Case study: a nanobody against the TnpV protein of Negativicutes

The target is the TnpV protein from Negativicutes; the sequence shown may be one domain of it.

Target sequence: MNSKTNIDVETKYFGGMASIRRQYLKEVKPELWKELVESGEAAAYLERFEEEYSEKFSRMENRMLEKEGILGHPAPGMDWYTWMTRCTQIHEQVREILSAEIQS

The binder is a nanobody, a single-domain antibody, and its residues are numbered sequentially along the chain, as are the target's.

Starting binder sequence: QVQLQESGGGLVQAGGSLRLSCAASGNISSINGMGWYRQAPGKEREFVAGIAGGTTSYADSVKGRFTISRDNAKNTVYLQMNSLKPEDTAVYYCAAFRTRGARLYWGQGTQVTVSS

Co-folded model of the target and the binder:
Amino acid sequence: MNSKTNIDVETKYFGGMASIRRQYLKEVKPELWKELVESGEAAAYLERFEEEYSEKFSRMENRMLEKEGILGHPAPGMDWYTWMTRCTQIHEQVREILSAEIQS
Amino acid sequence: QVQLQESGGGLVQAGGSLRLSCAASGNISSINGMGWYRQAPGKEREFVAGIAGGTTSYADSVKGRFTISRDNAKNTVYLQMNSLKPEDTAVYYCAAFRTRGARLYWGQGTQVTVSS
Repeated sequence: MNSKTNIDVETKYFGGMASIRRQYLKEVKPELWKELVESGEAAAYLERFEEEYSEKFSRMENRMLEKEGILGHPAPGMDWYTWMTRCTQIHEQVREILSAEIQS
Repeated sequence: QVQLQESGGGLVQAGGSLRLSCAASGNISSINGMGWYRQAPGKEREFVAGIAGGTTSYADSVKGRFTISRDNAKNTVYLQMNSLKPEDTAVYYCAAFRTRGARLYWGQGTQVTVSS
């Protein structure tokens, strides 16, 4: 069976980074998106994209947490609320950086 | 998926003691910290105690009375509650925190009732 005809790449969830990339391609580079869909390669493209950006997300997040000494535990003297809040802020910062990169 | 199961709640007289346990199961390899929150009727859920990387933290209202400890081999956290007061009455929730992804997981809760 030719797998190019069996996947609804417009609606299937491939992951959060892939969703942002798909929307960007559809709006900004529609000719490339059309080519990916027509060649049957859009699903593989989005799967690889999600995998690569998930790994990049993890590396960037770990580096930023390590730089502040809060990966896996609070920094010395840091209370629990501050630790959790800072981890959340770092997560959102990484999301913002990579979302901008994905949309360019 | 992470599952958290609390046990050890119940009814106790003021001045008494209780020990809560929380066992973590499922995809637990990246859980960094575990702790306890509580919620009294009509109030917001509040932090009680937490432990991560050997560091412990306590809400001011429980310092000196409650002790958190962790058995990493069993993936279980304990809350020893001494000198209990009626204002400690609440549903106590176990929580687990994963720093990567900033994820907080919750248990189902166990009732602690302190009678005067």

All structures here are computer models, and every binding outcome was predicted from those modelled interfaces, not measured.

The first candidate tried T99S and R100L together, both in CDR3 of the binder; binding to the target dropped far, per model. In the starting design, the side chain of Thr99 hydrogen-bonded to the backbone of the target's Gly72 and lay against Gly72, Trp83 and Cys87, while Arg100 packed against Asn62. Neither new residue could be placed reliably in the modelled complex, so the contacts do not explain the drop, and the pair does not show which change was responsible. The starting design was kept.

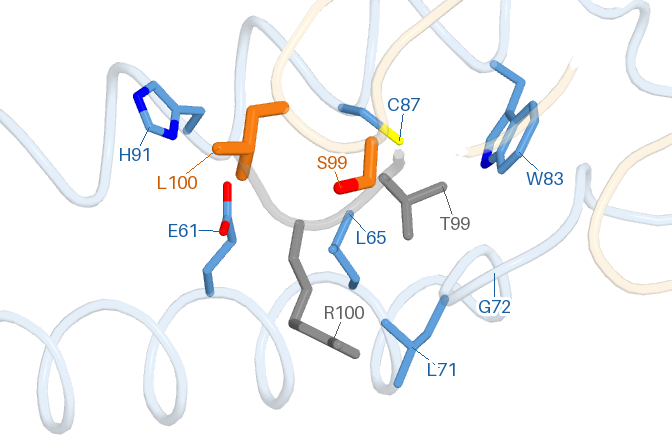
T99S and R100L in the binder, with the old side chains in gray, the new ones in orange and target residues including Gly72, Trp83 and Cys87 in blue. Dashes in these pictures mark polar contacts in a single prediction; the text follows the consensus of the predictions, so the two can differ.

The next candidate carried S57D, in CDR2. The complex between the target and this variant was predicted to bind more tightly than the best design so far. Ser57 had made only slight contact with the target's Trp80. Asp57 packed against Asp79 and Trp80, and its side chain hydrogen-bonded to the backbone of Trp80. That added polar contact probably accounts for the gain, even with an acidic target residue nearby. Elsewhere, Ala52 gained contact with His73, and Ala102 with Cys87. S57D was carried forward.

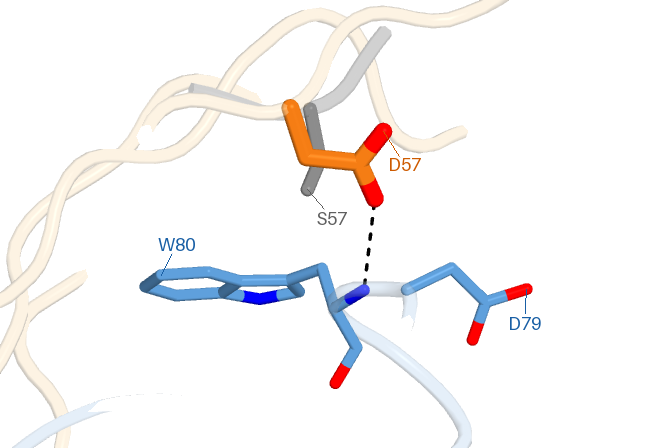
S57D in CDR2 of the binder, beside Asp79 and Trp80 of the target.

N32T in CDR1 and F97I in CDR3 were then scored together against the best design so far. The variant's predicted binding was judged far worse. Asn32 had rested against the target's Gly72, and Phe97 had packed against Trp83, Met84 and Cys87. The model gave no dependable position for either replacement. Isoleucine is greasy but not aromatic, so it may be a poor substitute for phenylalanine here, though the pair leaves the effect of Thr32 unknown. Neither change was kept.

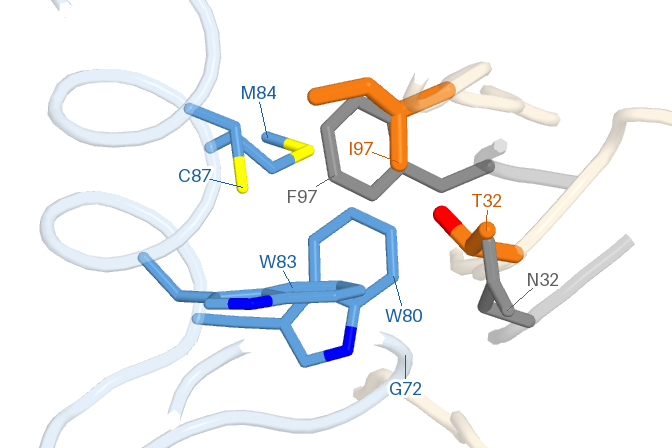
N32T and F97I in the binder, with Gly72, Trp80, Trp83, Met84 and Cys87 of the target.

A single CDR3 change, T99P, came next. It seemed, from the predictions, to be strongly unfavorable to binding when placed in the best design so far. Thr99 had offered a side-chain hydrogen bond to the backbone of Gly72 as well as packing against Gly72, Trp83 and Cys87; Pro99 kept only the contact with Trp83. Proline's side chain has no hydroxyl to make that bond, which is a likely part of the loss. Nearby, Asp57 no longer packed against Asp79 but still lay close to its like charge, and Ala102 lost its contact with Cys87. The change was dropped.

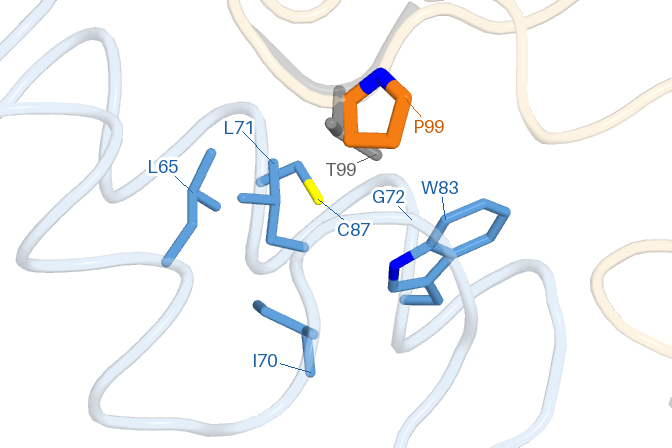
T99P in CDR3 of the binder, near Gly72, Trp83 and Cys87 of the target.

The following candidate returned to position 97 with F97M alone. In silico, its affinity declined greatly relative to the best design so far. Phe97 packed against Trp83, Met84 and Cys87, a mostly nonpolar patch of the target. Methionine is also nonpolar, but it lacks the flat aromatic ring, and the model did not settle on a position for it. The ring may therefore matter at this site, beyond simple greasiness. Phe97 stayed.

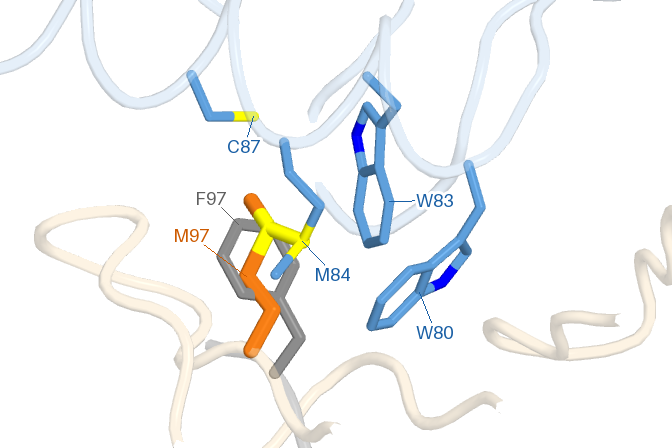
F97M in CDR3 of the binder, facing Trp80, Trp83, Met84 and Cys87 of the target.

Another CDR3 change at the same position, F97L, was predicted to weaken binding to the target greatly. Leucine would have had to take over the same contacts with Trp83, Met84 and Cys87, but its placement was uncertain, so no new contacts can be described with confidence. Like methionine, it is nonpolar without being aromatic, and the outcome fits the same inference about the ring. The best design so far was unchanged.

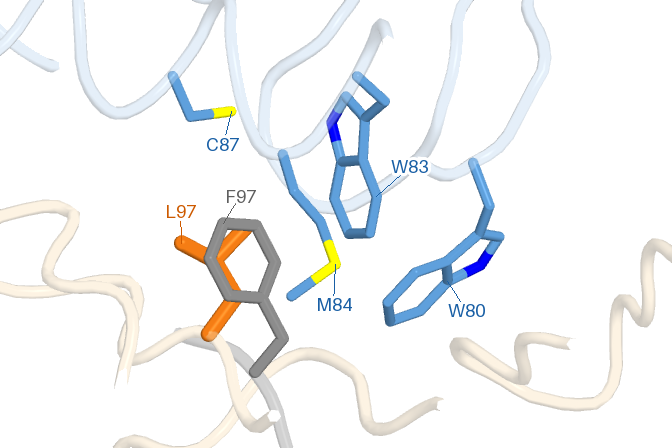
F97L in CDR3 of the binder, facing Trp80, Trp83, Met84 and Cys87 of the target.

T99L was tried next, again in CDR3; binding to the target fell far, per model. The threonine it replaced combined a side-chain hydrogen bond to the backbone of Gly72 with packing against Gly72, Trp83 and Cys87. Leucine is larger and cannot form that hydrogen bond, a plausible reason for the loss. Its own position was not modelled confidently. Thr99 was retained.

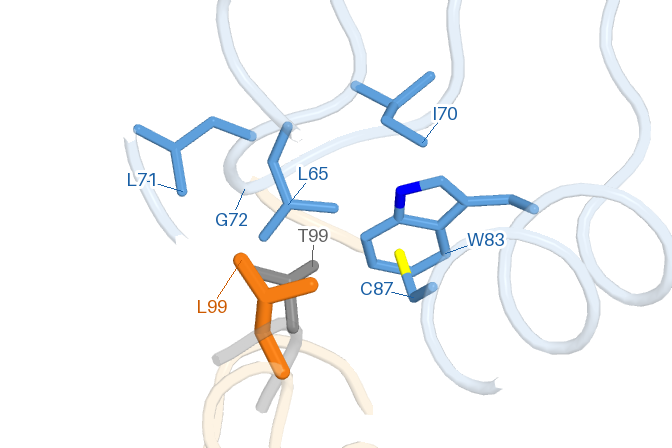
T99L in CDR3 of the binder, near Leu71, Gly72, Trp83 and Cys87 of the target.

A CDR2 candidate combined G50S, I51V and A52S. The complex between the target and this triple variant was predicted to bind far less tightly than the best design so far. Gly50 and Ile51 had only brushed against the target's Trp80, whereas Ala52 packed against His73 and Trp83. None of the three replacements had a trustworthy modelled position. Serine is more polar than alanine and may suit the face of Trp83 less well, but the trial cannot separate that from the other two changes. All three were set aside.

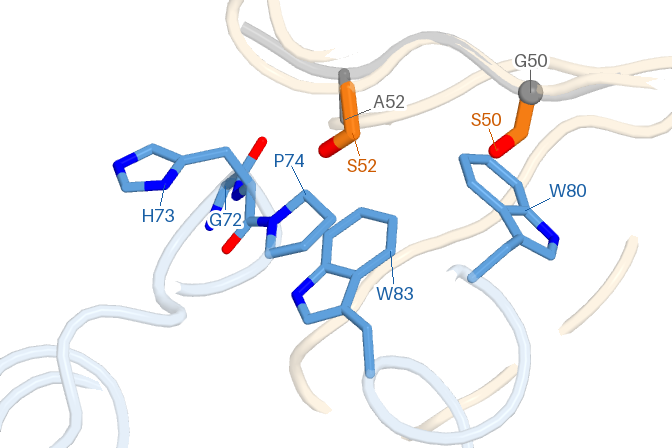
G50S and A52S in CDR2 of the binder, laid onto the earlier design's pose near His73, Trp80 and Trp83 of the target.

N32D in CDR1 and T99S in CDR3 were next scored as a pair against the best design so far. The variant's predicted binding was judged better. Asn32 had touched Gly72 of the target; Asp32 packed against both Gly72 and Trp83. Ser99 kept the side-chain hydrogen bond to the backbone of Gly72 while giving up the packing that Thr99 had made. Around them, Phe97 gained contact with Trp80, and Arg100 exchanged contact with Glu61 for contact with Asn62. Ala52 lost His73, and Asp57 now also lay near the like charge of Asp79. The broader reach of Asp32 may have helped, but the pair does not isolate it. Both changes were carried forward.

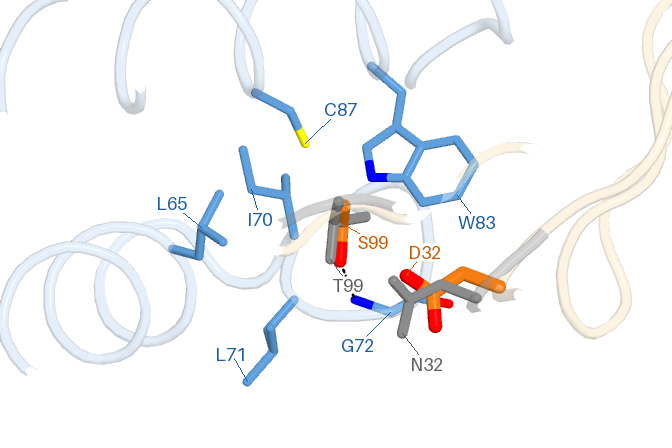
N32D and T99S in the binder, with Gly72, Trp83 and Cys87 among the target residues drawn.

The next candidate joined T56P in CDR2 to R98S and R100M in CDR3. It seemed, from the predictions, that the three changes together were favorable to binding when placed in the best design so far. Residues 56 and 98 had no steady contact with the target before or after. Arg100 had packed against Asn62 and Leu71, while Met100 reached Ser58, Glu61, Asn62, Leu65 and Leu71. Methionine's long, uncharged side chain plausibly suits the leucines, although the contributions of Pro56 and Ser98 were not tested separately. The new best design had all three.

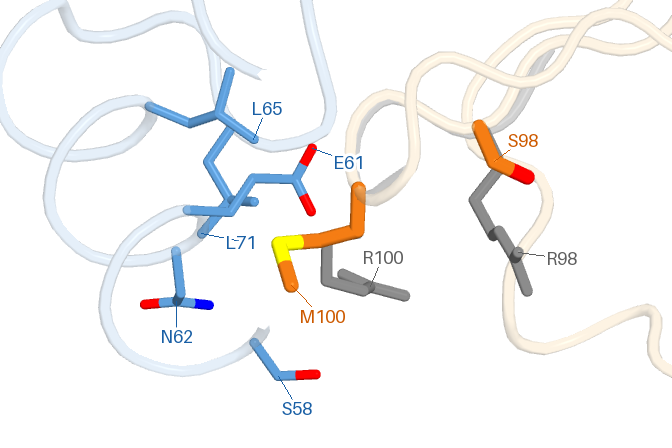
R98S and R100M in CDR3 of the binder, with Ser58, Glu61, Asn62, Leu65 and Leu71 of the target.

A102P, also in CDR3, followed alone. In silico, its affinity declined greatly relative to the best design so far. Ala102 packed against Cys87, Thr88 and His91 of the target, and the model gave no firm placement for the proline. Proline is bulkier than alanine and restricts the backbone, so it may disturb this close-fitting part of the loop. Ala102 was kept.

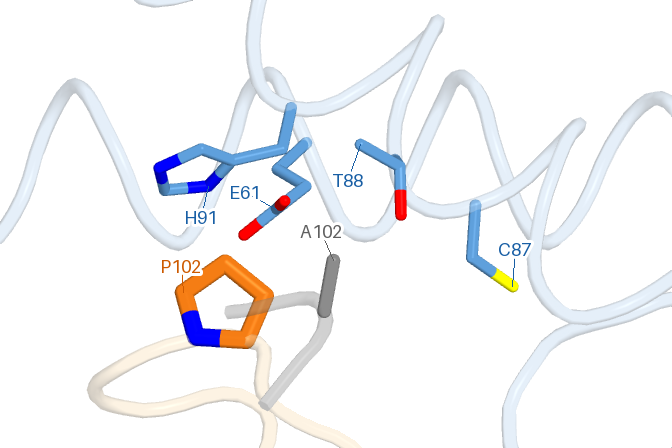
A102P in CDR3 of the binder, near Cys87, Thr88 and His91 of the target.

A double CDR3 change, M100T with A102T, was predicted to weaken binding to the target greatly. Thr102 kept alanine's contacts with Cys87, Thr88 and His91 and added a side-chain hydrogen bond to the backbone of Cys87. Thr100, by contrast, only grazed Glu61, Asn62, Leu65 and Leu71, where Met100 had packed firmly, and no longer reached Ser58. Ser99 gained contact with Trp83. The shorter, more polar side chain at 100 is the likelier source of the loss, but the two changes were not separated. Neither was carried forward.

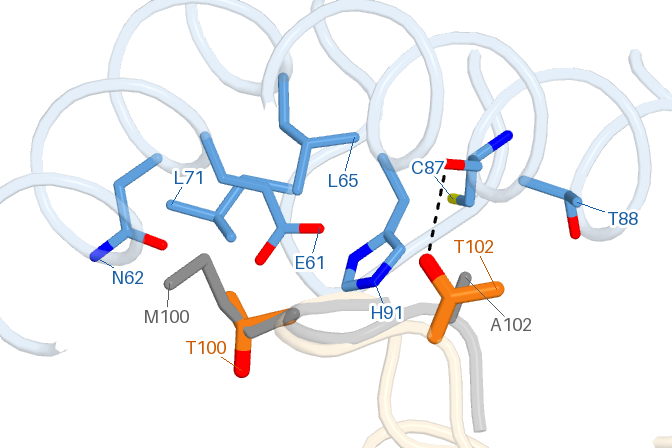
M100T and A102T in CDR3 of the binder, with Glu61, Leu65, Leu71, Cys87 and Thr88 among the target residues drawn.

A52G and G53L, neighbors in CDR2, were tried together; binding to the target dropped far, per model. In the best design so far, Ala52 packed against Pro74 and Trp83, and Gly53 made slight contact with His73. Neither replacement was placed with confidence. Glycine gives up alanine's methyl group, while leucine adds bulk beside it; either could be harmful, and this trial cannot say which. The original pair remained.

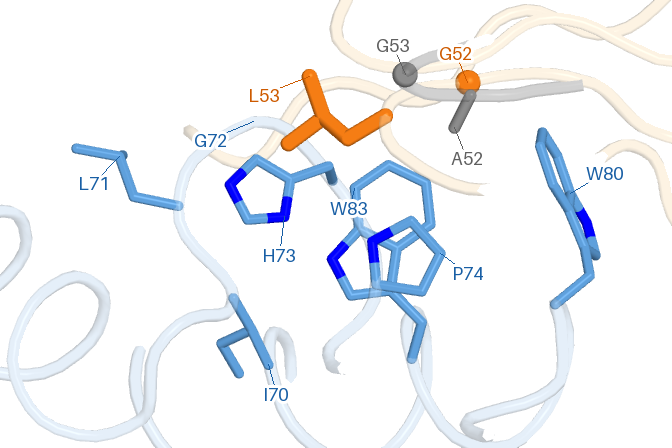
A52G and G53L in CDR2 of the binder, laid onto the earlier design's pose near His73, Pro74 and Trp83 of the target.

The next candidate paired D32V in CDR1 with I51S in CDR2. The complex between the target and this variant was predicted to bind far less tightly than the best design so far. Asp32 had packed against Gly72 and Trp83, while Ile51 had only light contact with Trp80. The positions of both new residues were unclear in the model. Valine removes the charge at 32 and serine removes greasy bulk at 51, but the cause cannot be assigned to either. Asp32 and Ile51 stayed.

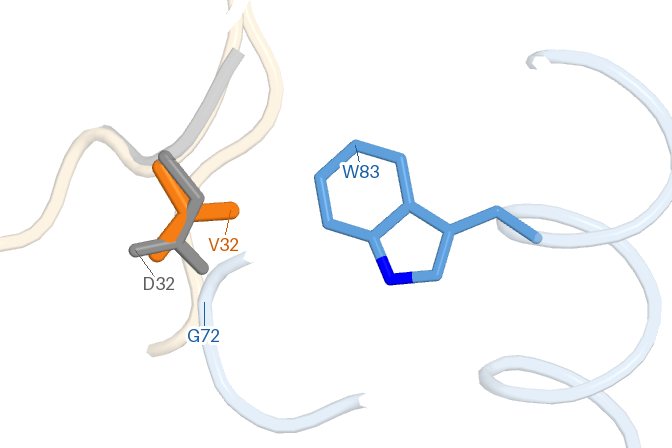
D32V in CDR1 of the binder, laid onto the earlier design's pose beside Gly72 and Trp83 of the target.

D32G, D57L and S99N, one in each CDR, were then scored together against the best design so far. The variant's predicted binding was judged far worse. Asp32 had packed against Gly72 and Trp83. Asp57 had packed against Asp79 and Trp80 and hydrogen-bonded through its side chain to the backbone of Trp80, and the side chain of Ser99 had bonded to the backbone of Gly72. None of the replacements was confidently positioned. Leucine cannot make the hydrogen bond of Asp57, which may be one part of the loss among three. All were dropped.

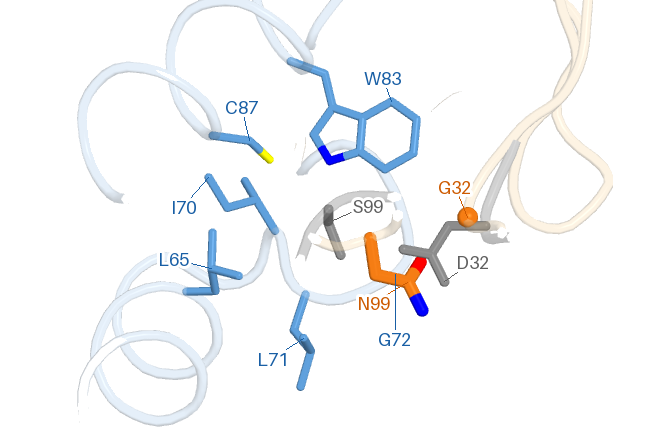
D32G and S99N in the binder, laid onto the earlier design's pose near Gly72, Trp83 and Cys87 of the target.

I51V, in CDR2, was examined by itself. It seemed, from the predictions, to be inconsequential for binding when placed in the best design so far. Isoleucine and valine each made only slight contact with Trp80. The two side chains are similar in shape and polarity, so a small difference in size probably mattered little there. With no predicted gain, Ile51 was retained.

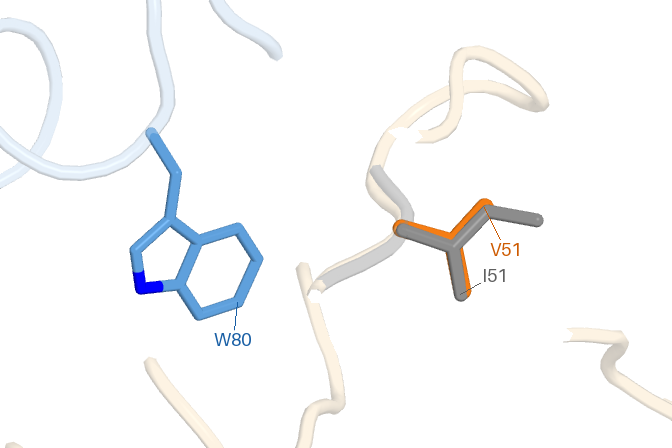
I51V in CDR2 of the binder, near Trp80 of the target.

The following candidate combined G33E in CDR1 with M100V in CDR3. In silico, its affinity declined greatly relative to the best design so far. Gly33 had lightly touched Trp80 and Trp83, and Met100 had packed against Ser58, Glu61, Asn62, Leu65 and Leu71. Neither new side chain had a settled position. Glutamate brings bulk and charge to a spot held by glycine, and valine is shorter than methionine; both may have hurt, but their shares are unknown. Neither was kept.

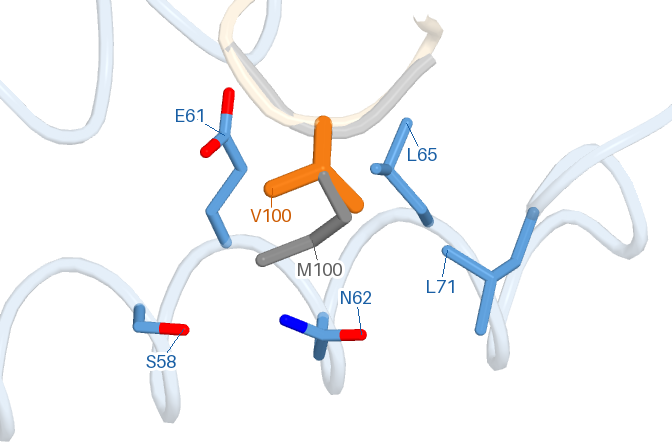
M100V in CDR3 of the binder, near Ser58, Glu61, Asn62, Leu65 and Leu71 of the target.

A three-part candidate, G35I at the edge of CDR1 with M100K and L104S in CDR3, was predicted to weaken binding to the target greatly. Gly35 had made slight contact with Trp80, Met100 had spanned Ser58, Glu61, Asn62, Leu65 and Leu71, and Leu104 had packed against Met84. The model placed none of the new residues reliably. Lysine puts a charge where methionine met two leucines, and serine is a small, polar exchange for leucine, so either might weaken nonpolar contact; the trial does not apportion the loss. The best design so far stood.

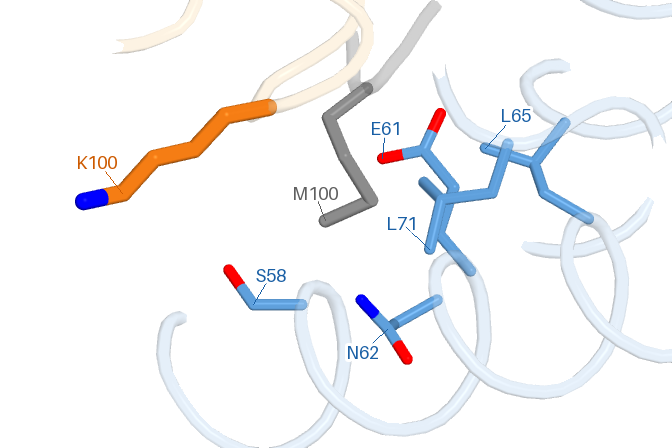
M100K in CDR3 of the binder, laid onto the earlier design's pose near Ser58, Glu61, Asn62, Leu65 and Leu71 of the target.

The overall best design therefore carried N32D, T56P, S57D, R98S, T99S and R100M, and its predicted binding was far better than that of the starting design.

Final binder sequence: QVQLQESGGGLVQAGGSLRLSCAASGNISSIDGMGWYRQAPGKEREFVAGIAGGTPDYADSVKGRFTISRDNAKNTVYLQMNSLKPEDTAVYYCAAFSSMGARLYWGQGTQVTVSS

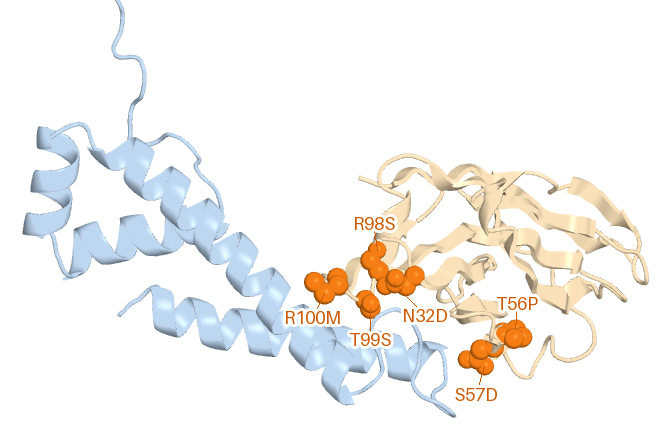
The whole modelled complex, with the target in pale blue, the final binder in pale orange and the side chains that differ from the start shown as orange spheres.

For this target, the predictions favor a binder that fits around Trp80 and Trp83 and reaches across to the neighboring helix at Ser58, Glu61, Asn62 and Leu65. Position 97 has the clearest demand: keep phenylalanine against Trp80, Trp83, Met84 and Cys87, since methionine and leucine each failed alone in the predictions. At position 57, aspartate is favored over serine, with its hydrogen bond to the backbone of Trp80, although it sits near the like charge of Asp79.

Position 99 appears to want a small side chain with a hydroxyl that can bond to the backbone of Gly72. Threonine and serine both served in favored designs, while proline and leucine are best avoided. At position 100, a long, flexible, uncharged side chain such as methionine looks best; leucine, threonine, valine and lysine all appeared in losing combinations, so their individual costs remain uncertain. Aspartate at 32 is likewise favored only as part of a pair.

Alanine should stay at 102 in preference to proline; threonine there remains unresolved. Alanine at 52 and leucine at 104 are sensible to keep, as are the glycines at 33 and 35, though the evidence comes only from combined changes. Position 51 tolerates isoleucine or valine. Tyr37, which hydrogen-bonds to Trp80, Phe47, which packs against it, and Gly101, whose backbone hydrogen-bonds to Glu61, were never varied; their contacts argue for leaving them alone, but their importance was not tested.